User: An arginine stands among the largely nonpolar side chains of a helical site on Fumarase D, from Pseudomonadota. What does this site want from a nanobody?

The target sequence is: MKFSEQEIKPVWDEVARLIGDSVMQLRHRGEVLSVETLARHLTQRLAESHDIERRILIGAAINMLKDGK

The starting nanobody is: EVQLVESGGGLVQPGGSLRLSCAASRFSSPLYLLYWVRQAPGKGLEWVSEILVPVDTTKYPDSVKGRFTISRDNAKNTLYLQMNSLRPEDTAVYYCAAKGLVVVGGRIRFPDYRGQGTLVTVSS

Here is the predicted structure of the unmutated complex.
Amino acid sequence: MKFSEQEIKPVWDEVARLIGDSVMQLRHRGEVLSVETLARHLTQRLAESHDIERRILIGAAINMLKDGK
Amino acid sequence: EVQLVESGGGLVQPGGSLRLSCAASRFSSPLYLLYWVRQAPGKGLEWVSEILVPVDTTKYPDSVKGRFTISRDNAKNTLYLQMNSLRPEDTAVYYCAAKGLVVVGGRIRFPDYRGQGTLVTVSS
């Protein structure tokens, strides 16, 4: 994902919350924590979401996670 | 500003197929939701497909599921709608549309963009 410095912080805050939620869920289920398992969990959340803005943010989170940013 | 230009509309008989294209240009920020809506004569806008970038998950309403396929070519910034088994009720102006993600005044915004449309007529 490519944002200017001015744009990155609000998006980063939302992405961090989404990733943090996924970490907590994986830990509660005793699953291995990795980029791959986090991306899989976020993809499941994306499929379950009906809100367009939430789906866009989850998609951004998956992209940032896989791009190593 | 982002510009969306549709093409590929025309006259087709029931049961036929058409492929619509949408060329996107002049991006200042990423587009995250790409979709098609249509407006039949005298009706409101109806959503007919979407694709969520970058994971490329797709959704369709029951009215077109199994007949329409949305896809994109990221390298060409082009969105497609393959329409098969067309019916007279599919007659409409088809619009390419997108929803982006930007930050304005420290707040996340999801701007909407829409092209001018391409007419599809399904008739004997």

Model: That arginine is the target's R55, numbering sequentially along each chain rather than by an antibody scheme. All structures and binding outcomes here are computed, not measured. Each nanobody mutant is compared with the working design, meaning the best so far.

User: Describe the predicted binding consequence of V103Y.

Model: Decline. In CDR3, valine rests against target E7 and P10, whereas the tyrosine mutant cannot be placed reliably. The ring may be too bulky to lie against this helix.

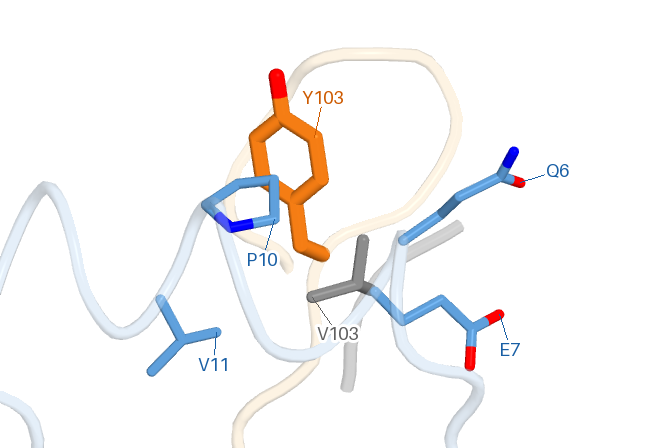
V103Y near target Q6, E7, P10 and V11, with the old side chain gray, the new one orange and target residues blue. Dashes in these pictures mark polar contacts in a single prediction; the text goes by what most predictions agree on, which may be fewer bonds.

User: Suppose F110L were present. Would the nanobody become a poorer binder?

Model: Yes, a poorer one, by prediction. This CDR3 phenylalanine covers target E53, I56 and L57, and with leucine the pose is uncertain. Leucine is also hydrophobic, so the ring's broad face probably matters.

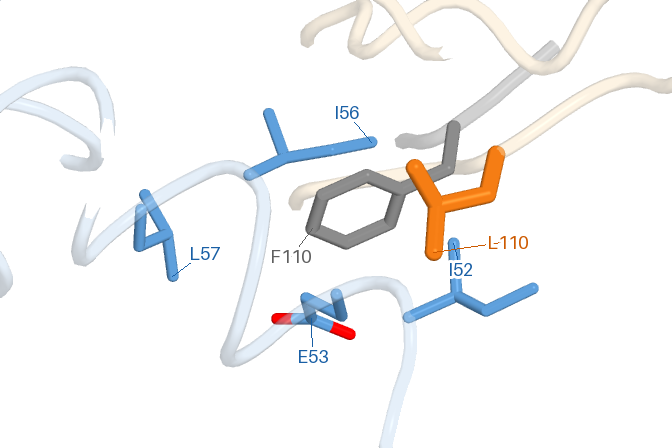
F110L beside target I52, E53, I56 and L57.

User: What is your best estimate: does K99R strengthen, weaken or preserve binding?

Model: Preserves it, by this estimate. The CDR3 lysine lies against target I52 and I56. Arginine instead forms a salt bridge with target E53, while binder V55 loses target I62. The gain and losses may cancel, and lysine stays.

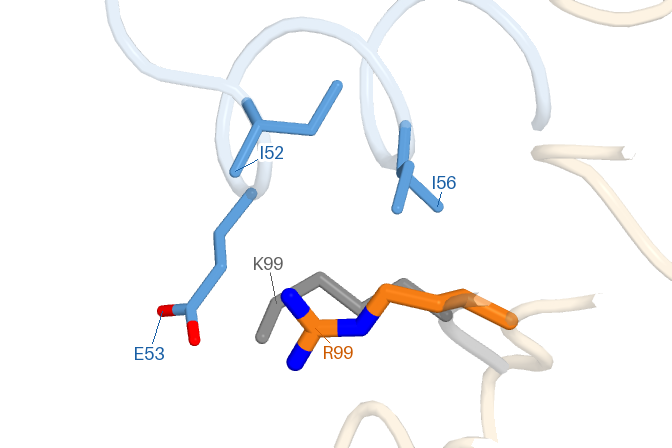
K99R with target I52, E53 and I56.

User: Label L101G as a predicted gain, loss or neutral for binding.

Model: Loss. Leucine in CDR3 spans target F3 and I56, and the glycine mutant has no dependable pose. Removing the side chain likely leaves a hydrophobic gap and loosens the loop.

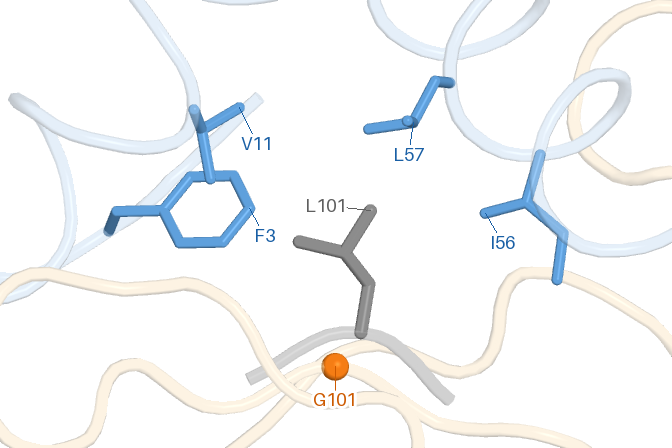
L101G laid onto the working design's pose, with target F3, V11, I56 and L57.

User: What binding change is expected from T57Q?

Model: None. Threonine in CDR2 only grazes target L46. Glutamine settles against it and hydrogen-bonds to target R55, but perhaps that just repays the cost of taking an amide out of water. The mutation is not kept.

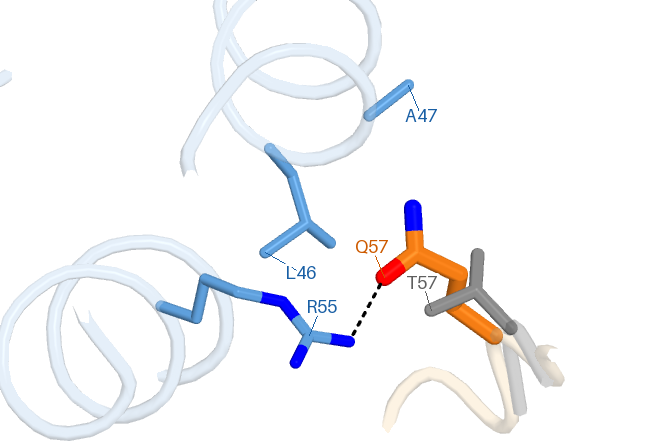
T57Q near target L46, A47 and R55.

User: Would Y32I make this a poorer binder?

Model: Yes, it is predicted to. The CDR1 tyrosine reaches target M1, I56 and A60, while isoleucine retains only I56. The shorter, branched side chain apparently cannot cover the same surface.

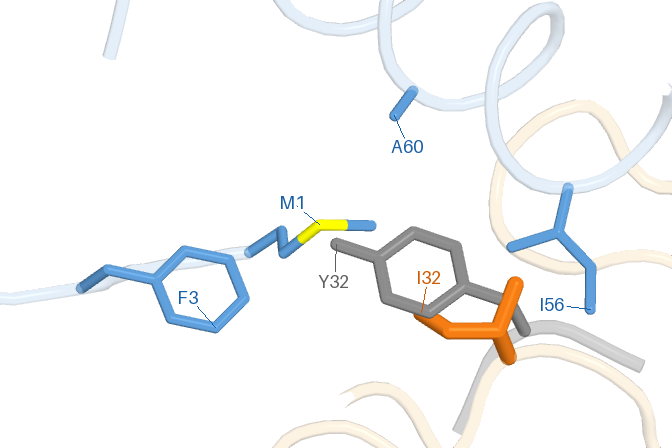
Y32I among target M1, F3, I56 and A60.

User: Would you estimate that F110R strengthens, weakens or preserves binding?

Model: Weakens it greatly, by this estimate. Phenylalanine's fit against target E53, I56 and L57 gives way to an unreliable pose. Although E53 offers an opposite charge, its nonpolar neighbors probably make poor company for arginine.

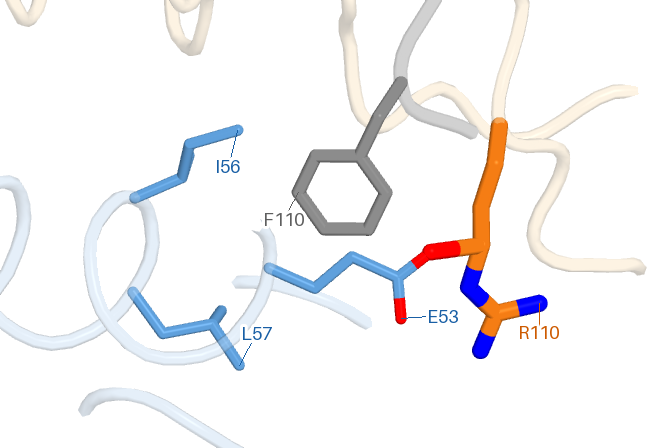
F110R beside target E53, I56 and L57.

User: Is T57W a gain, a loss or neutral for binding?

Model: A predicted gain. Where threonine hardly reaches target L46, tryptophan lies across L46, A47 and R55. Its large, flat ring plausibly suits both the nonpolar side chains and the arginine. Elsewhere, binder L31 picks up target A60, and binder Y32 leaves target I56 and A60. T57W joins the working design.

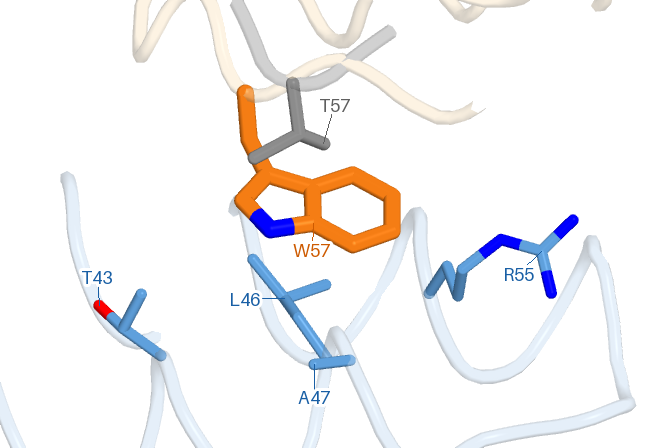
T57W with target T43, L46, A47 and R55.

User: Give me a verdict on the computed effect of V55I on binding.

Model: Improvement. Valine in CDR2 meets target I62, and isoleucine extends to N63 as well, though binder L33 loses target I52. The extra carbon seems to fill spare room along the helix. V55I is carried forward with T57W.

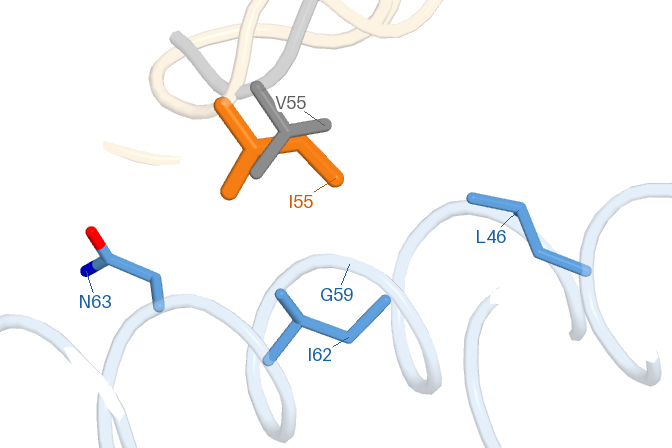
V55I near target L46, G59, I62 and N63.

User: Suppose P30L were present. Would binding be poorer?

Model: No, it is modelled as about as good as before. The CDR1 proline touches target M1, K2 and F3, and leucine trades K2 for I8 and V11. Other contacts shift both ways: binder L101 gains target V11, for example, while binder L52 loses target R55. This looks like an even exchange, and proline stays.

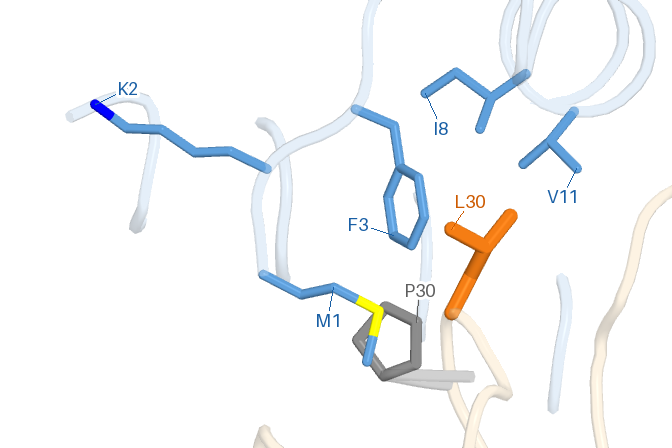
P30L among target M1, K2, F3, I8 and V11.

User: Does W57D strengthen, weaken or preserve binding, at your best estimate?

Model: Weakens it, by this estimate. Aspartate keeps target L46 and makes a salt bridge with R55, but gives up A47. Among other shifts, binder P30 leaves target M1 and F3. Broad coverage appears to be worth more here than a charge pair, and tryptophan remains.

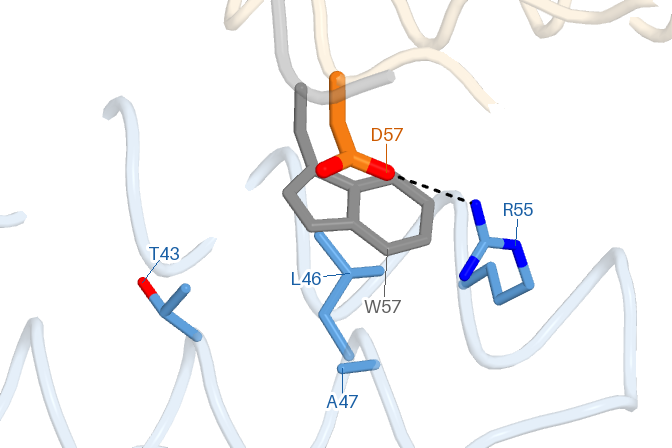
W57D with target T43, L46, A47 and R55.

User: Label the F110V mutant as gain, loss or neutral.

Model: Loss, in predicted binding. Valine holds on to target E53 but no longer reaches I56 or L57. Some contacts form elsewhere, yet binder W57, K99 and V103 lose target R55, I56 and P10, respectively. Like leucine, valine seems too small to replace the ring.

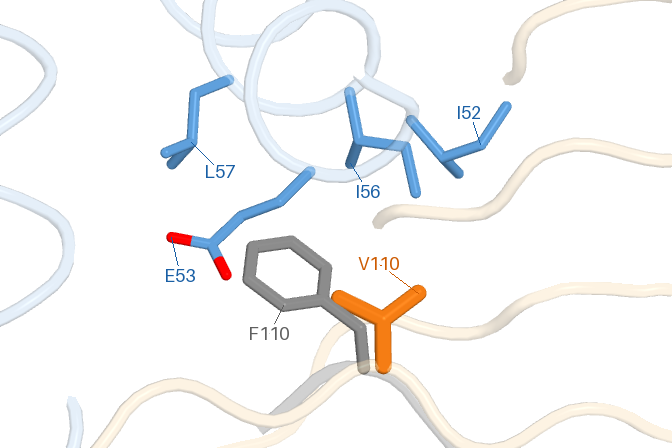
F110V beside target I52, E53, I56 and L57.

User: Describe the expected binding consequence of L52V.

Model: None. The CDR2 leucine sits against target L46, R55 and I56, while valine merely brushes L46, R55 and G59. New contacts from binder L33 to target I52 and binder I55 to target G59 may compensate. The working design keeps leucine.

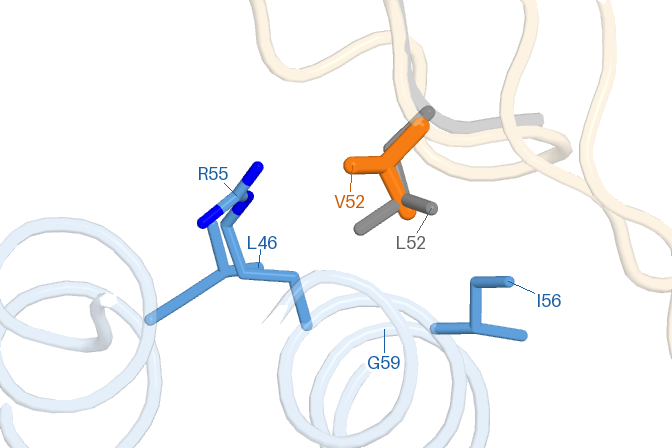
L52V near target L46, R55, I56 and G59.

User: With E50W, would the nanobody bind more poorly?

Model: Yes, according to the prediction. Glutamate in CDR2 forms a salt bridge with target R55. Tryptophan leans on target I52 and R55 but offers no charge, which suggests that the ion pair matters more than bulk at this position.

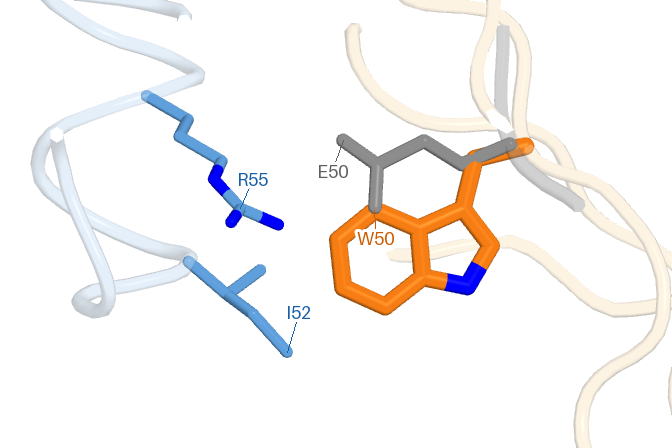
E50W with target I52 and R55.

User: Could you estimate whether L31W strengthens, weakens or preserves binding?

Model: Strengthens it, by this estimate. The CDR1 leucine touches target M1, F3 and A60. Tryptophan gives up M1 but nestles among F3, I8, V11, A60, N63 and M64, with a hydrogen bond to N63. It probably fills a mostly hydrophobic pocket between helices while satisfying its ring NH. Binder P30 loses target M1 and F3, but L31W enters the working design.

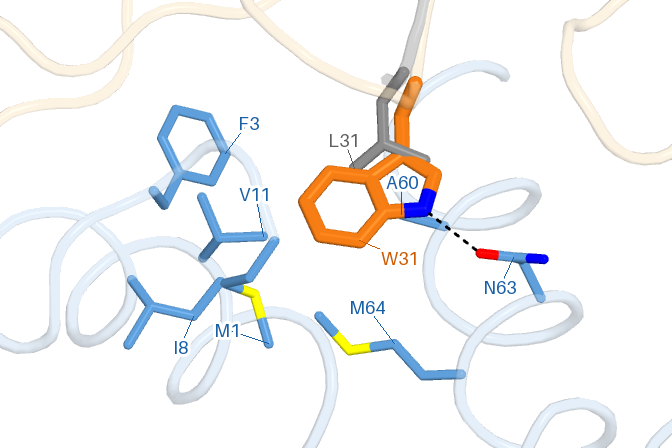
L31W among target M1, F3, I8, V11, A60, N63 and M64.

User: For binding, is K59D a gain, a loss or neutral?

Model: Neutral, as computed. The CDR2 lysine puts a positive charge near target R55. Aspartate removes that likely repulsion but finds no lasting partner, which may be why little changes. Binder L101 adds target L57, but the mutation is not adopted.

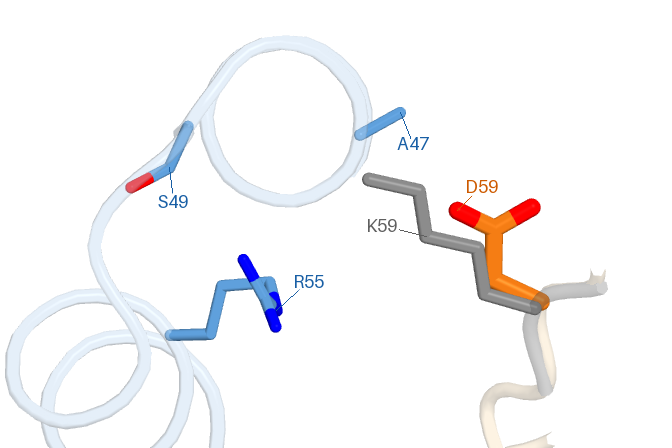
K59D near target A47, S49 and R55.

User: What is the predicted effect of S28D on binding?

Model: None. Serine in CDR1 skims target K2, and aspartate only skims K2 and F3, while binder L101 again adds target L57. The position seems too peripheral for a firm charge pair, and serine stays.

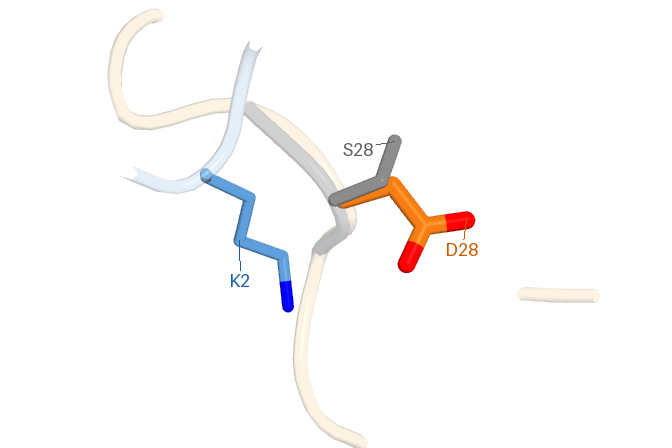
S28D beside target K2.

User: Suppose F110W were present. Would this be a poorer binder?

Model: No, it is predicted to be about as good. Tryptophan keeps phenylalanine's contacts with target E53, I56 and L57 and adds a hydrogen bond to E53, while binder I108 loses target E14. Either ring appears to cover the patch, and phenylalanine is retained.

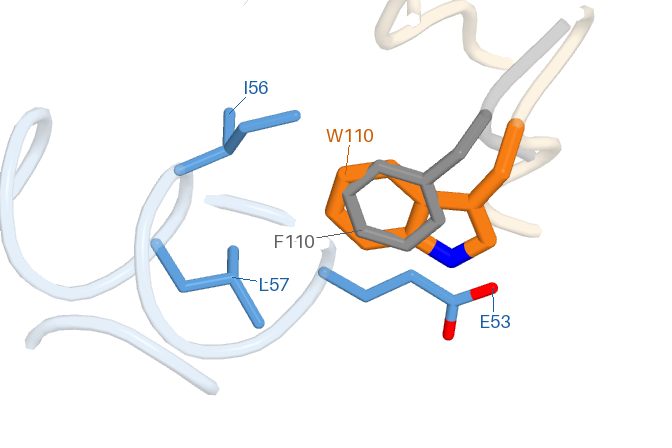
F110W with target E53, I56 and L57.

User: By your estimate, does G106I strengthen, weaken or preserve binding?

Model: Preserves it, by this estimate. Glycine and isoleucine alike scarcely reach target P10 from CDR3, so the added bulk presumably has little to bury. Binder P30 replaces binder S29 against target F3, and binder I108 loses target E14. Glycine stays.

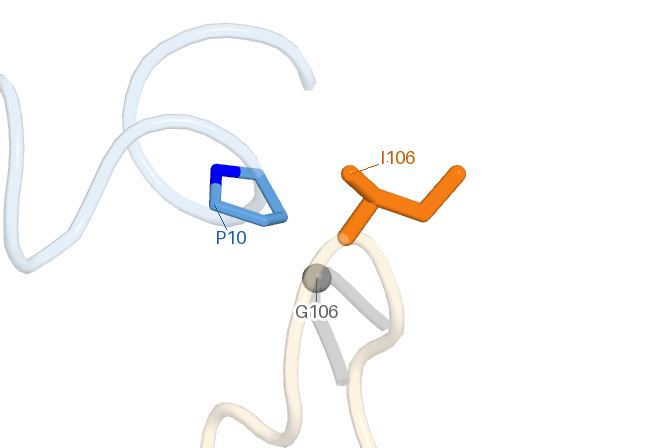
G106I near target P10.

User: Which design ranks best overall?

Model: The one carrying L31W, V55I and T57W. It ranks far above the start, and its interface is predicted with confidence.

Its sequence is: EVQLVESGGGLVQPGGSLRLSCAASRFSSPWYLLYWVRQAPGKGLEWVSEILVPIDWTKYPDSVKGRFTISRDNAKNTLYLQMNSLRPEDTAVYYCAAKGLVVVGGRIRFPDYRGQGTLVTVSS

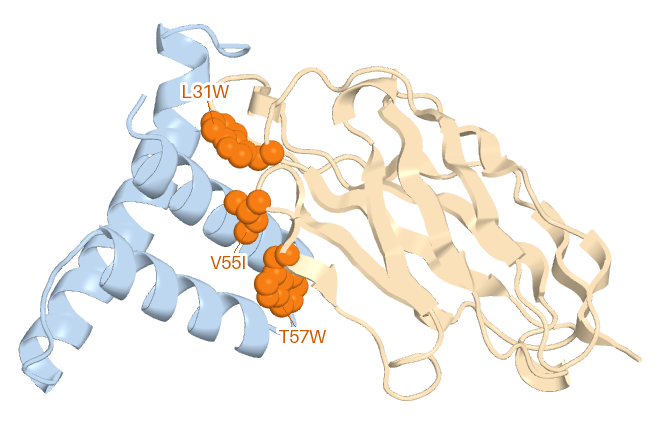
The final complex, with the target pale blue, the binder pale orange, and the side chains from L31W, V55I and T57W as orange spheres.

User: So what does this target want from a binder?

Model: The predictions favor broad hydrophobic coverage with a few well-placed polar partners. On the binder, that means tryptophan at 31 among target F3, V11, A60 and N63, tryptophan at 57 over target L46, A47 and R55, and isoleucine at 55 against target I62 and N63. In CDR3, they favor leucine at 101 across target F3 and I56, compact valine at 103 by target P10, and phenylalanine or tryptophan at 110 over target I56 and L57.

For a charge pair with target R55, they favor binder E50, while aspartate does worse than tryptophan at 57 and adds nothing at 59. They argue against glycine at binder position 101, tyrosine at 103, tryptophan at 50 and, at least in the starting design, isoleucine at 32. At 110 they disfavor smaller aliphatic side chains and, most strongly of all, arginine.